# Mutating a minibinder against a bacterial GIY-YIG domain protein

The target is a GIY-YIG domain-containing protein from bacteria.

Target sequence: MNPVRPFFFTYVLRCKKTNTFYTGATNNLEKRFEEHKKGLVFYTSLRRPLELIYFEACLNKGDTYRRERYLKSGMGKRYLRNRLKEGLVQETTSTF

Starting binder: GKIVIKVEVEATEEEVVKVLEELIKIINKYAEEKGYIYESPAGFQKLNEPAIAYLYDEDSDDEDNPLARVISTAEKLENGKYRLTLEIEEL

Predicted starting complex, target first:
Amino acid sequence: MNPVRPFFFTYVLRCKKTNTFYTGATNNLEKRFEEHKKGLVFYTSLRRPLELIYFEACLNKGDTYRRERYLKSGMGKRYLRNRLKEGLVQETTSTF
Amino acid sequence: GKIVIKVEVEATEEEVVKVLEELIKIINKYAEEKGYIYESPAGFQKLNEPAIAYLYDEDSDDEDNPLARVISTAEKLENGKYRLTLEIEEL
Repeated sequence: MNPVRPFFFTYVLRCKKTNTFYTGATNNLEKRFEEHKKGLVFYTSLRRPLELIYFEACLNKGDTYRRERYLKSGMGKRYLRNRLKEGLVQETTSTF
Repeated sequence: GKIVIKVEVEATEEEVVKVLEELIKIINKYAEEKGYIYESPAGFQKLNEPAIAYLYDEDSDDEDNPLARVISTAEKLENGKYRLTLEIEEL
């Protein structure tokens, strides 16, 4: 019998070619990221290669999904850009 | 349930990423306006077969009572284009 996983994750991937973001939520971040990298999620399969650049962990599933919704919004993308300044440094400009 | 949003569009290989982004925005806007949350991805996670995602009340912990569902398809056509469909059904 597997126990309930204690954390849920809101995560952000970056397409390294276009510098666009994908935000998602999962109860198993490592497995979900591997699925994205392998092209098993159609929406992101067209945006490879992908880099996991940010995640947050919460004990409440609803809080996790509300955070995902915020991070997908224009305000949330601005928040991510400000929070991840050094992590987003590269020759190409991030898309906003 | 009642279908409240239905979209069908064809996109070329060059267009498909941007078209998918626009379709996802429709889902996000609907969920935001209703106060719904959902498991990610909310649509287009599968190719050549339907994908279903469920939307829940923002203030509820009850995973057994979704309030809407998103049904999406992405079909790669013989001519190389994609046929993309999106339905949002209130439950």

All structures and outcomes here are computed predictions, not laboratory measurements.

## Tyr36Glu

The starting binder is our first parent, the design a mutant is compared with. Its loop residue Tyr36, here changed to glutamate, makes a backbone hydrogen bond with the target's Arg69.

The mutant is a far poorer predicted binder and cannot be placed reliably on the target. An acid near an arginine looks attractive, but the aromatic ring may be needed to hold this loop in shape.

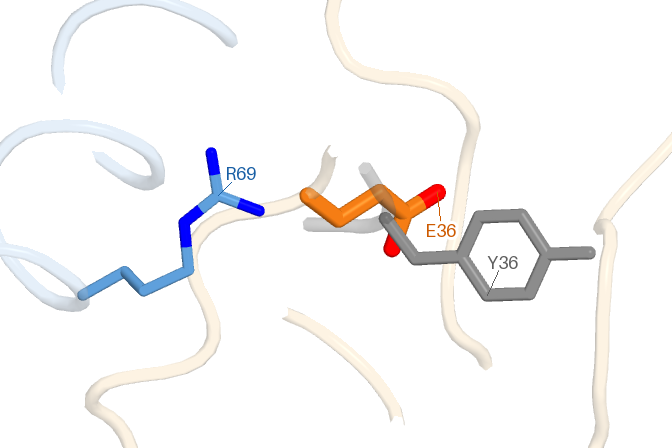
Tyr36Glu laid onto the parent's pose, with the old side chain in gray, the new one in orange and the target's Arg69 in blue. These views use one predicted model apiece and draw its polar contacts as dashes; some don't hold up in repeat predictions, and the text doesn't count them.

## Glu21Trp

Glu21, in the binder's first helix, forms a salt bridge with the target's Arg47. This mutant puts tryptophan there.

The calculation disfavors it and leaves its binding geometry uncertain. Tryptophan cannot form the salt bridge, and its large ring may also be hard to accommodate.

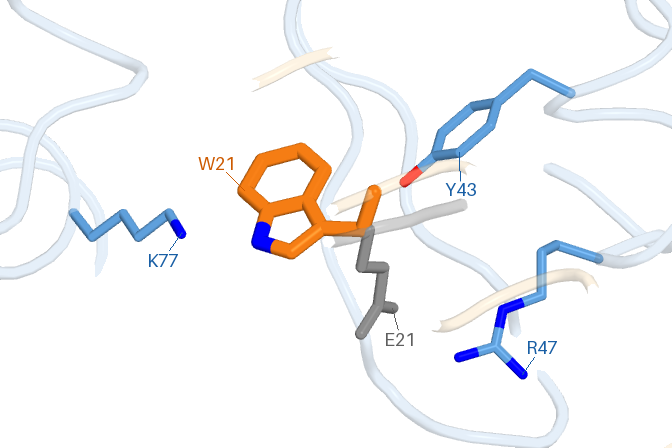
Glu21Trp with the target's Tyr43, Arg47 and Lys77.

## Ser40Asn

The binder's loop residue Ser40 hydrogen bonds to the target's Tyr22 and Glu68 and rests against its Gly24. Asparagine offers a larger polar group.

The mutation is predicted to be harmful. There is no dependable model of the new contacts, but one plausible reading is that this position has little spare room.

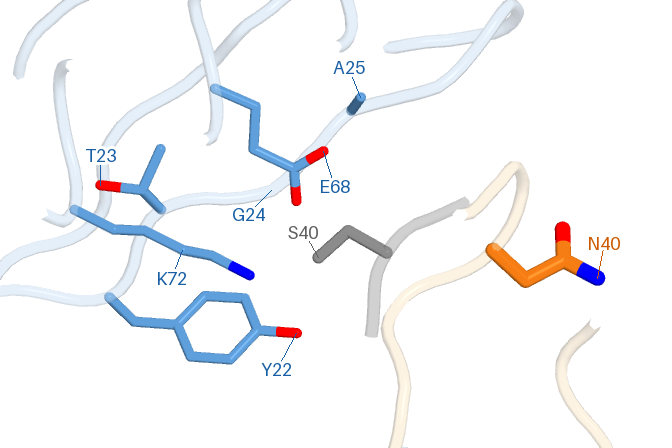
Ser40Asn with the target's Tyr22, Gly24, Glu68 and nearby residues.

## Asn28Phe

Asn28, in the binder's first helix, only grazes the target's Lys72. Here it becomes phenylalanine.

This mutant is a poorer predicted binder, with no clear placement on the target. The faint original contact does not explain the loss.

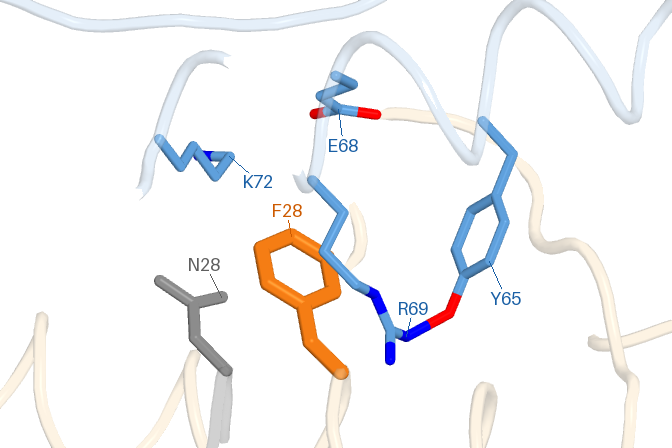
Asn28Phe with the target's Tyr65, Glu68, Arg69 and Lys72.

## Glu21Thr

The binder's Glu21, salt-bridged to the target's Arg47, now becomes a short, uncharged threonine.

The change is predicted to be neutral, and the parent stays. Thr21 hydrogen bonds to the target's Tyr43 and Arg47, which probably makes up for the missing salt bridge.

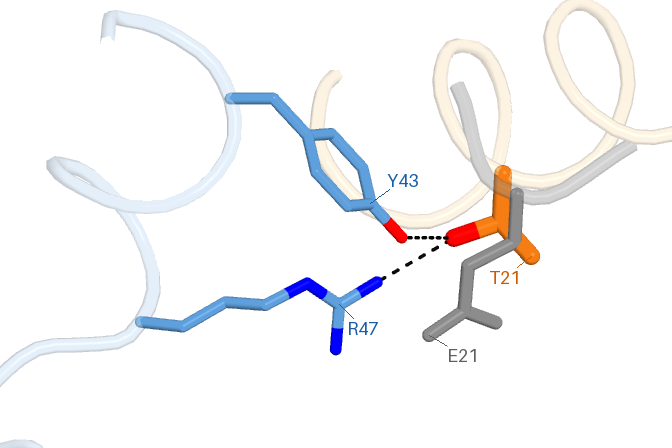
Glu21Thr with the target's Tyr43 and Arg47.

## Tyr36Ile and Tyr38Trp

Two binder loop residues change together. Tyr36, with its backbone hydrogen bond to the target's Arg69, becomes isoleucine. Tyr38, which hydrogen bonds to the target's Lys72, becomes tryptophan.

The pair is disfavored by the calculation, and the modelled complex is too uncertain to read. Losing the ring at 36 or the hydroxyl at 38 could be responsible, but the effects cannot be separated.

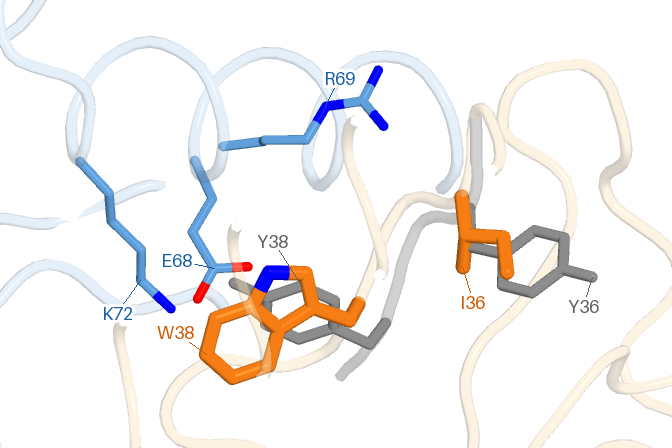
Tyr36Ile and Tyr38Trp laid onto the parent's pose, with the target's Glu68, Arg69 and Lys72.

## Asp61Glu

Asp61, in a binder loop, just brushes the target's Asn60. Glutamate keeps the charge and adds a carbon.

This is predicted to be harmless, though no improvement, and is not kept. Glu61 has no consistent partner on the target, suggesting a peripheral position. Elsewhere, the binder's Pro41 settles against the target's Tyr43, and its Ser40 loses the hydrogen bond to the target's Tyr22.

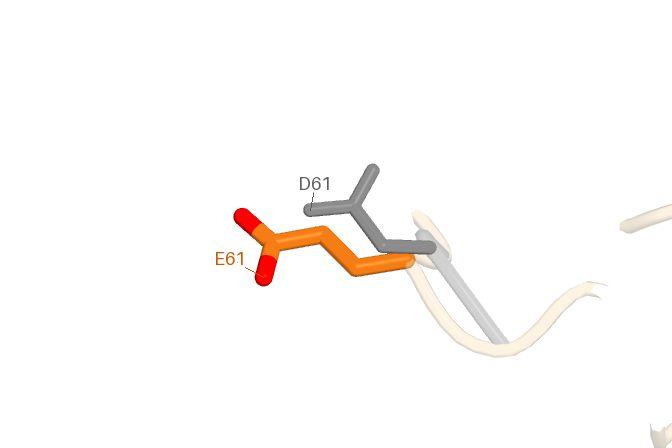
Asp61Glu, with the parent laid onto the mutant's pose and no target residue close enough to draw.

## Glu21Asp

Aspartate shortens the binder's Glu21, the partner of the target's Arg47, while keeping its charge.

The mutant is a better predicted binder and becomes the parent. Asp21 retains the salt bridge and adds a hydrogen bond to the target's Tyr43, apparently combining the advantages of glutamate and threonine. The binder's Gln45 also gains a hydrogen bond to the target's Arg32, while its Ser40 loses the one to the target's Tyr22.

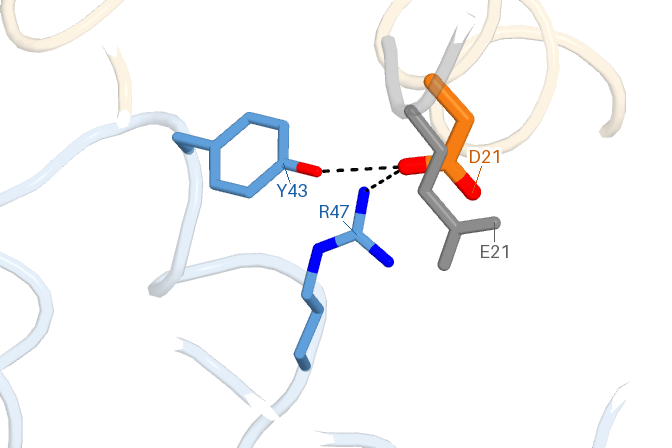
Glu21Asp with the target's Tyr43 and Arg47.

## Ile24Glu and Ala31Gln

Both mutations lie in the binder's first helix, where Ile24 packs against the target's Tyr43 and Ala31 scarcely reaches the target's Arg69.

Together they are predicted to be beneficial, and both are carried forward. Glu24 still contacts Tyr43 and adds a salt bridge to the target's Lys72, while Gln31 lies against Arg69. The binder's Glu39 also pairs with the target's Lys61. Long polar side chains seem to suit this positively charged surface, though neither mutation can be credited alone.

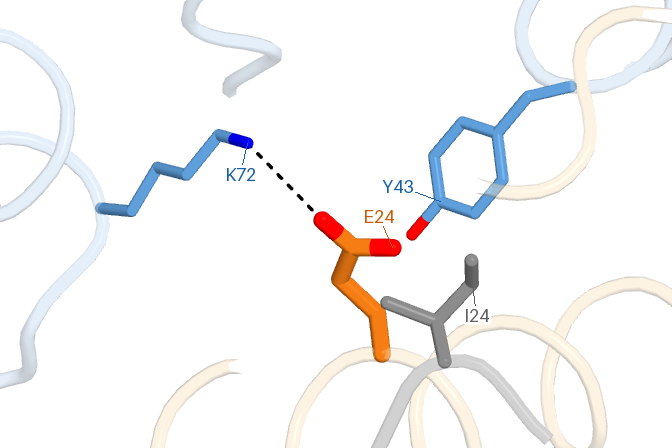
Ile24Glu with the target's Tyr43 and Lys72.

## Ser40Ala

In the current parent, Ser40 makes a backbone hydrogen bond with the target's Tyr65. Alanine removes the serine's hydroxyl.

The calculation favors this mutant, making it the new parent. The backbone bond survives, and the binder's Ile37 and Phe44 gain packing against the target's Arg69 and Tyr43, respectively, although the salt bridges from binder residues Glu24 and Glu39 disappear. A small side chain may let the loop sit more snugly, consistent with the asparagine result.

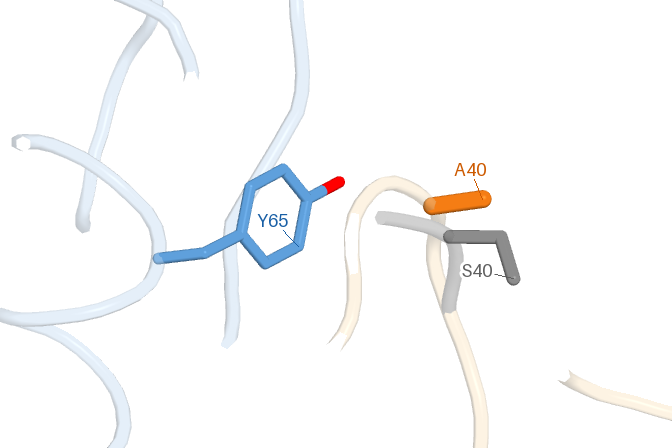
Ser40Ala with the target's Tyr65.

## Val17Glu

Val17, in the binder's first helix, makes a hydrophobic contact with the target's Leu46. Glutamate introduces a charge there.

The mutation is predicted to be strongly deleterious. Glu17 still touches Leu46 and makes a backbone hydrogen bond with the target's Arg47, and the binder's Tyr38 gains a hydrogen bond to the target's Lys72. However, binder residues Tyr38 and Ala40 lose their interactions with the target's Tyr65, and Phe44 no longer packs against the target's Tyr43. A charge on this hydrophobic patch may shift the binder enough to loosen the loop.

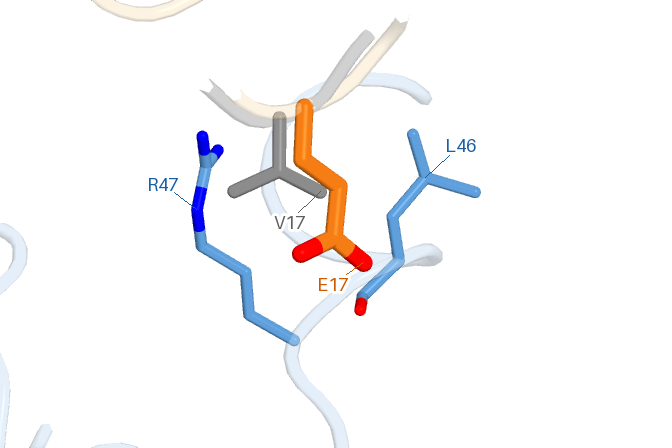
Val17Glu with the target's Leu46 and Arg47.

## Glu39Ala

The binder's loop residue Glu39 leans on the target's Lys61, without a salt bridge in this parent. It is trimmed to alanine.

This is predicted to be helpful, and the mutant takes over as parent. Ala39 only skims the target's Lys61 and Tyr65, so new contacts do not explain the gain. Perhaps a poorly paired charge costs more than it contributes.

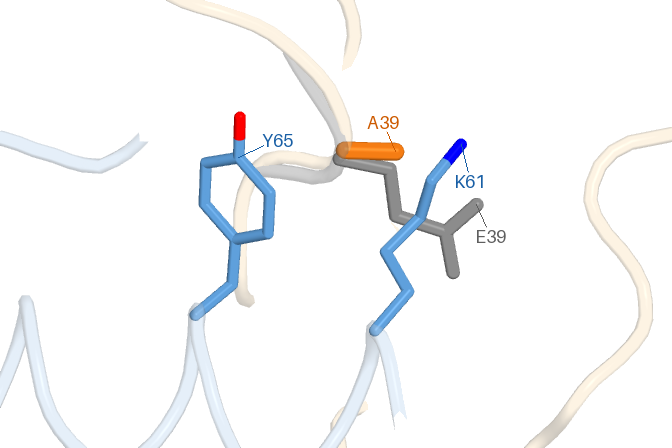
Glu39Ala with the target's Lys61 and Tyr65.

## Tyr38Gln

Next door, the binder's Tyr38 packs against the target's Tyr65. Glutamine exchanges its ring for a flexible amide.

The result is a poorer predicted binder. Gln38 keeps the Tyr65 contact and hydrogen bonds to the target's Glu68. The binder's Glu24 regains its salt bridge, and the backbone bond with Tyr65 moves from binder Ala40 to Ala39. But the binder's Gln31 and Pro41 lose their packing against the target's Arg69 and Arg32, respectively. The ring may position the loop in a way that extra polar bonds cannot replace.

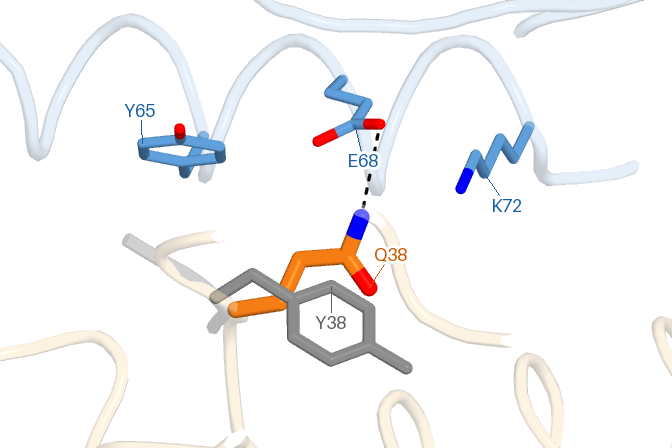
Tyr38Gln with the target's Tyr65, Glu68 and Lys72.

## Ala39Gly

The binder's Ala39 has only glancing contact with the target's Lys61 and Tyr65. Glycine removes its side chain altogether.

The change is predicted to be neutral, so alanine stays. Gly39 makes a backbone hydrogen bond with Lys61, and the methyl group appears dispensable.

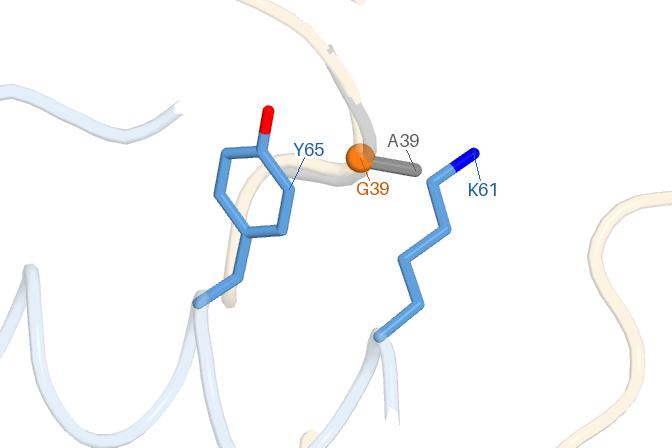
Ala39Gly with the target's Lys61 and Tyr65.

## Ala40Tyr

The binder's Ala40, which has a backbone hydrogen bond with the target's Tyr65, becomes tyrosine.

The calculation strongly disfavors it. Tyr40 loses that bond and hardly contacts Tyr65. Although the binder's Glu24 recovers its salt bridge, its Glu32 and Pro41 stop packing against the target's Arg69 and Arg32, respectively. As with asparagine, the likely problem is size.

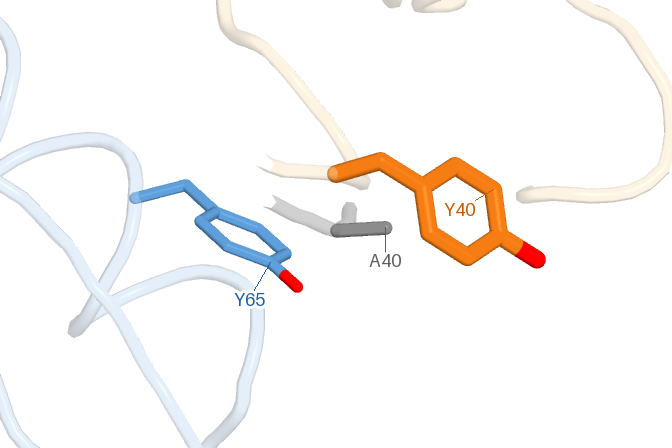
Ala40Tyr with the target's Tyr65.

## Lys46Ile

Lys46, in a binder loop, lightly touches the target's Phe42. Isoleucine makes it branched and hydrophobic.

This mutant is a much poorer predicted binder, with no trustworthy bound structure. The slight contact offers little explanation, but branching might distort the neighboring backbone, where binder residues 44 and 45 pair with the target.

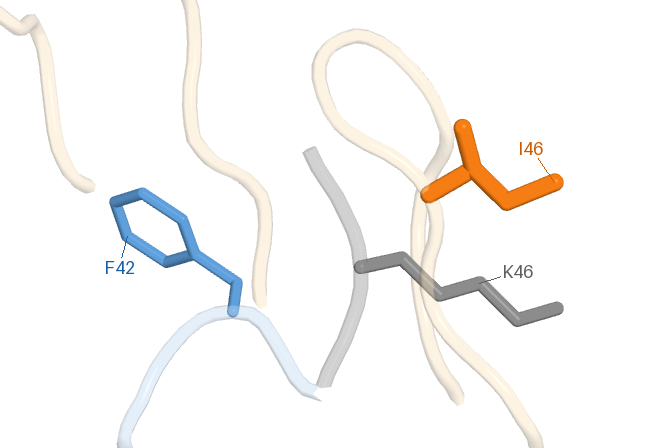
Lys46Ile laid onto the parent's pose, with the target's Phe42.

## The resulting design

The best design of the series carries Glu21Asp, Ile24Glu, Ala31Gln, Glu39Ala and Ser40Ala. It is a far better predicted binder than the start, and its interface is modelled with confidence.

Final sequence: GKIVIKVEVEATEEEVVKVLDELEKIINKYQEEKGYIYAAPAGFQKLNEPAIAYLYDEDSDDEDNPLARVISTAEKLENGKYRLTLEIEEL

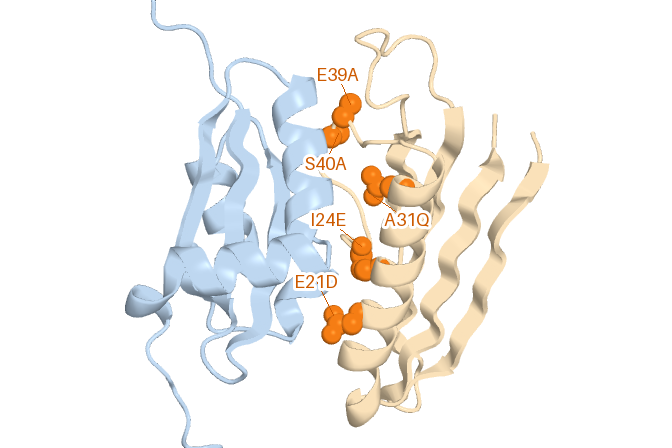
The final complex, with the target in pale blue, the binder in pale orange and the side chains that differ from the start as orange spheres.

## What this target wants from a binder

The predictions favor hydrophobic cover for the target's Phe42, Tyr43 and Leu46, supplied by the binder's Val16, Val17, Leu20, Phe44, Leu47, Ala74 and Tyr82. The binder's Phe44 and Gln45 also pair backbone to backbone with the target's Tyr43 and Phe42.

Around that patch, they favor acidic and polar partners for the target's basic residues. A short acid does best among those tried at binder position 21, engaging the target's Tyr43 and Arg47, and the binder's Glu24 and Gln31 are favored as a pair. The binder's Glu58 and Glu63 form salt bridges with the target's Arg69 and Lys61.

For the binder loop beside the target's Tyr65 and Arg69, the predictions favor tyrosines at 36 and 38, alanine or glycine at 39, and alanine at 40. They argue against larger residues at binder position 40, glutamate at 17 or 36, bulky aromatics at 21 or 28, and isoleucine at 46. An added hydrogen bond or salt bridge is not enough by itself: several disfavored mutants gain one while losing packing elsewhere.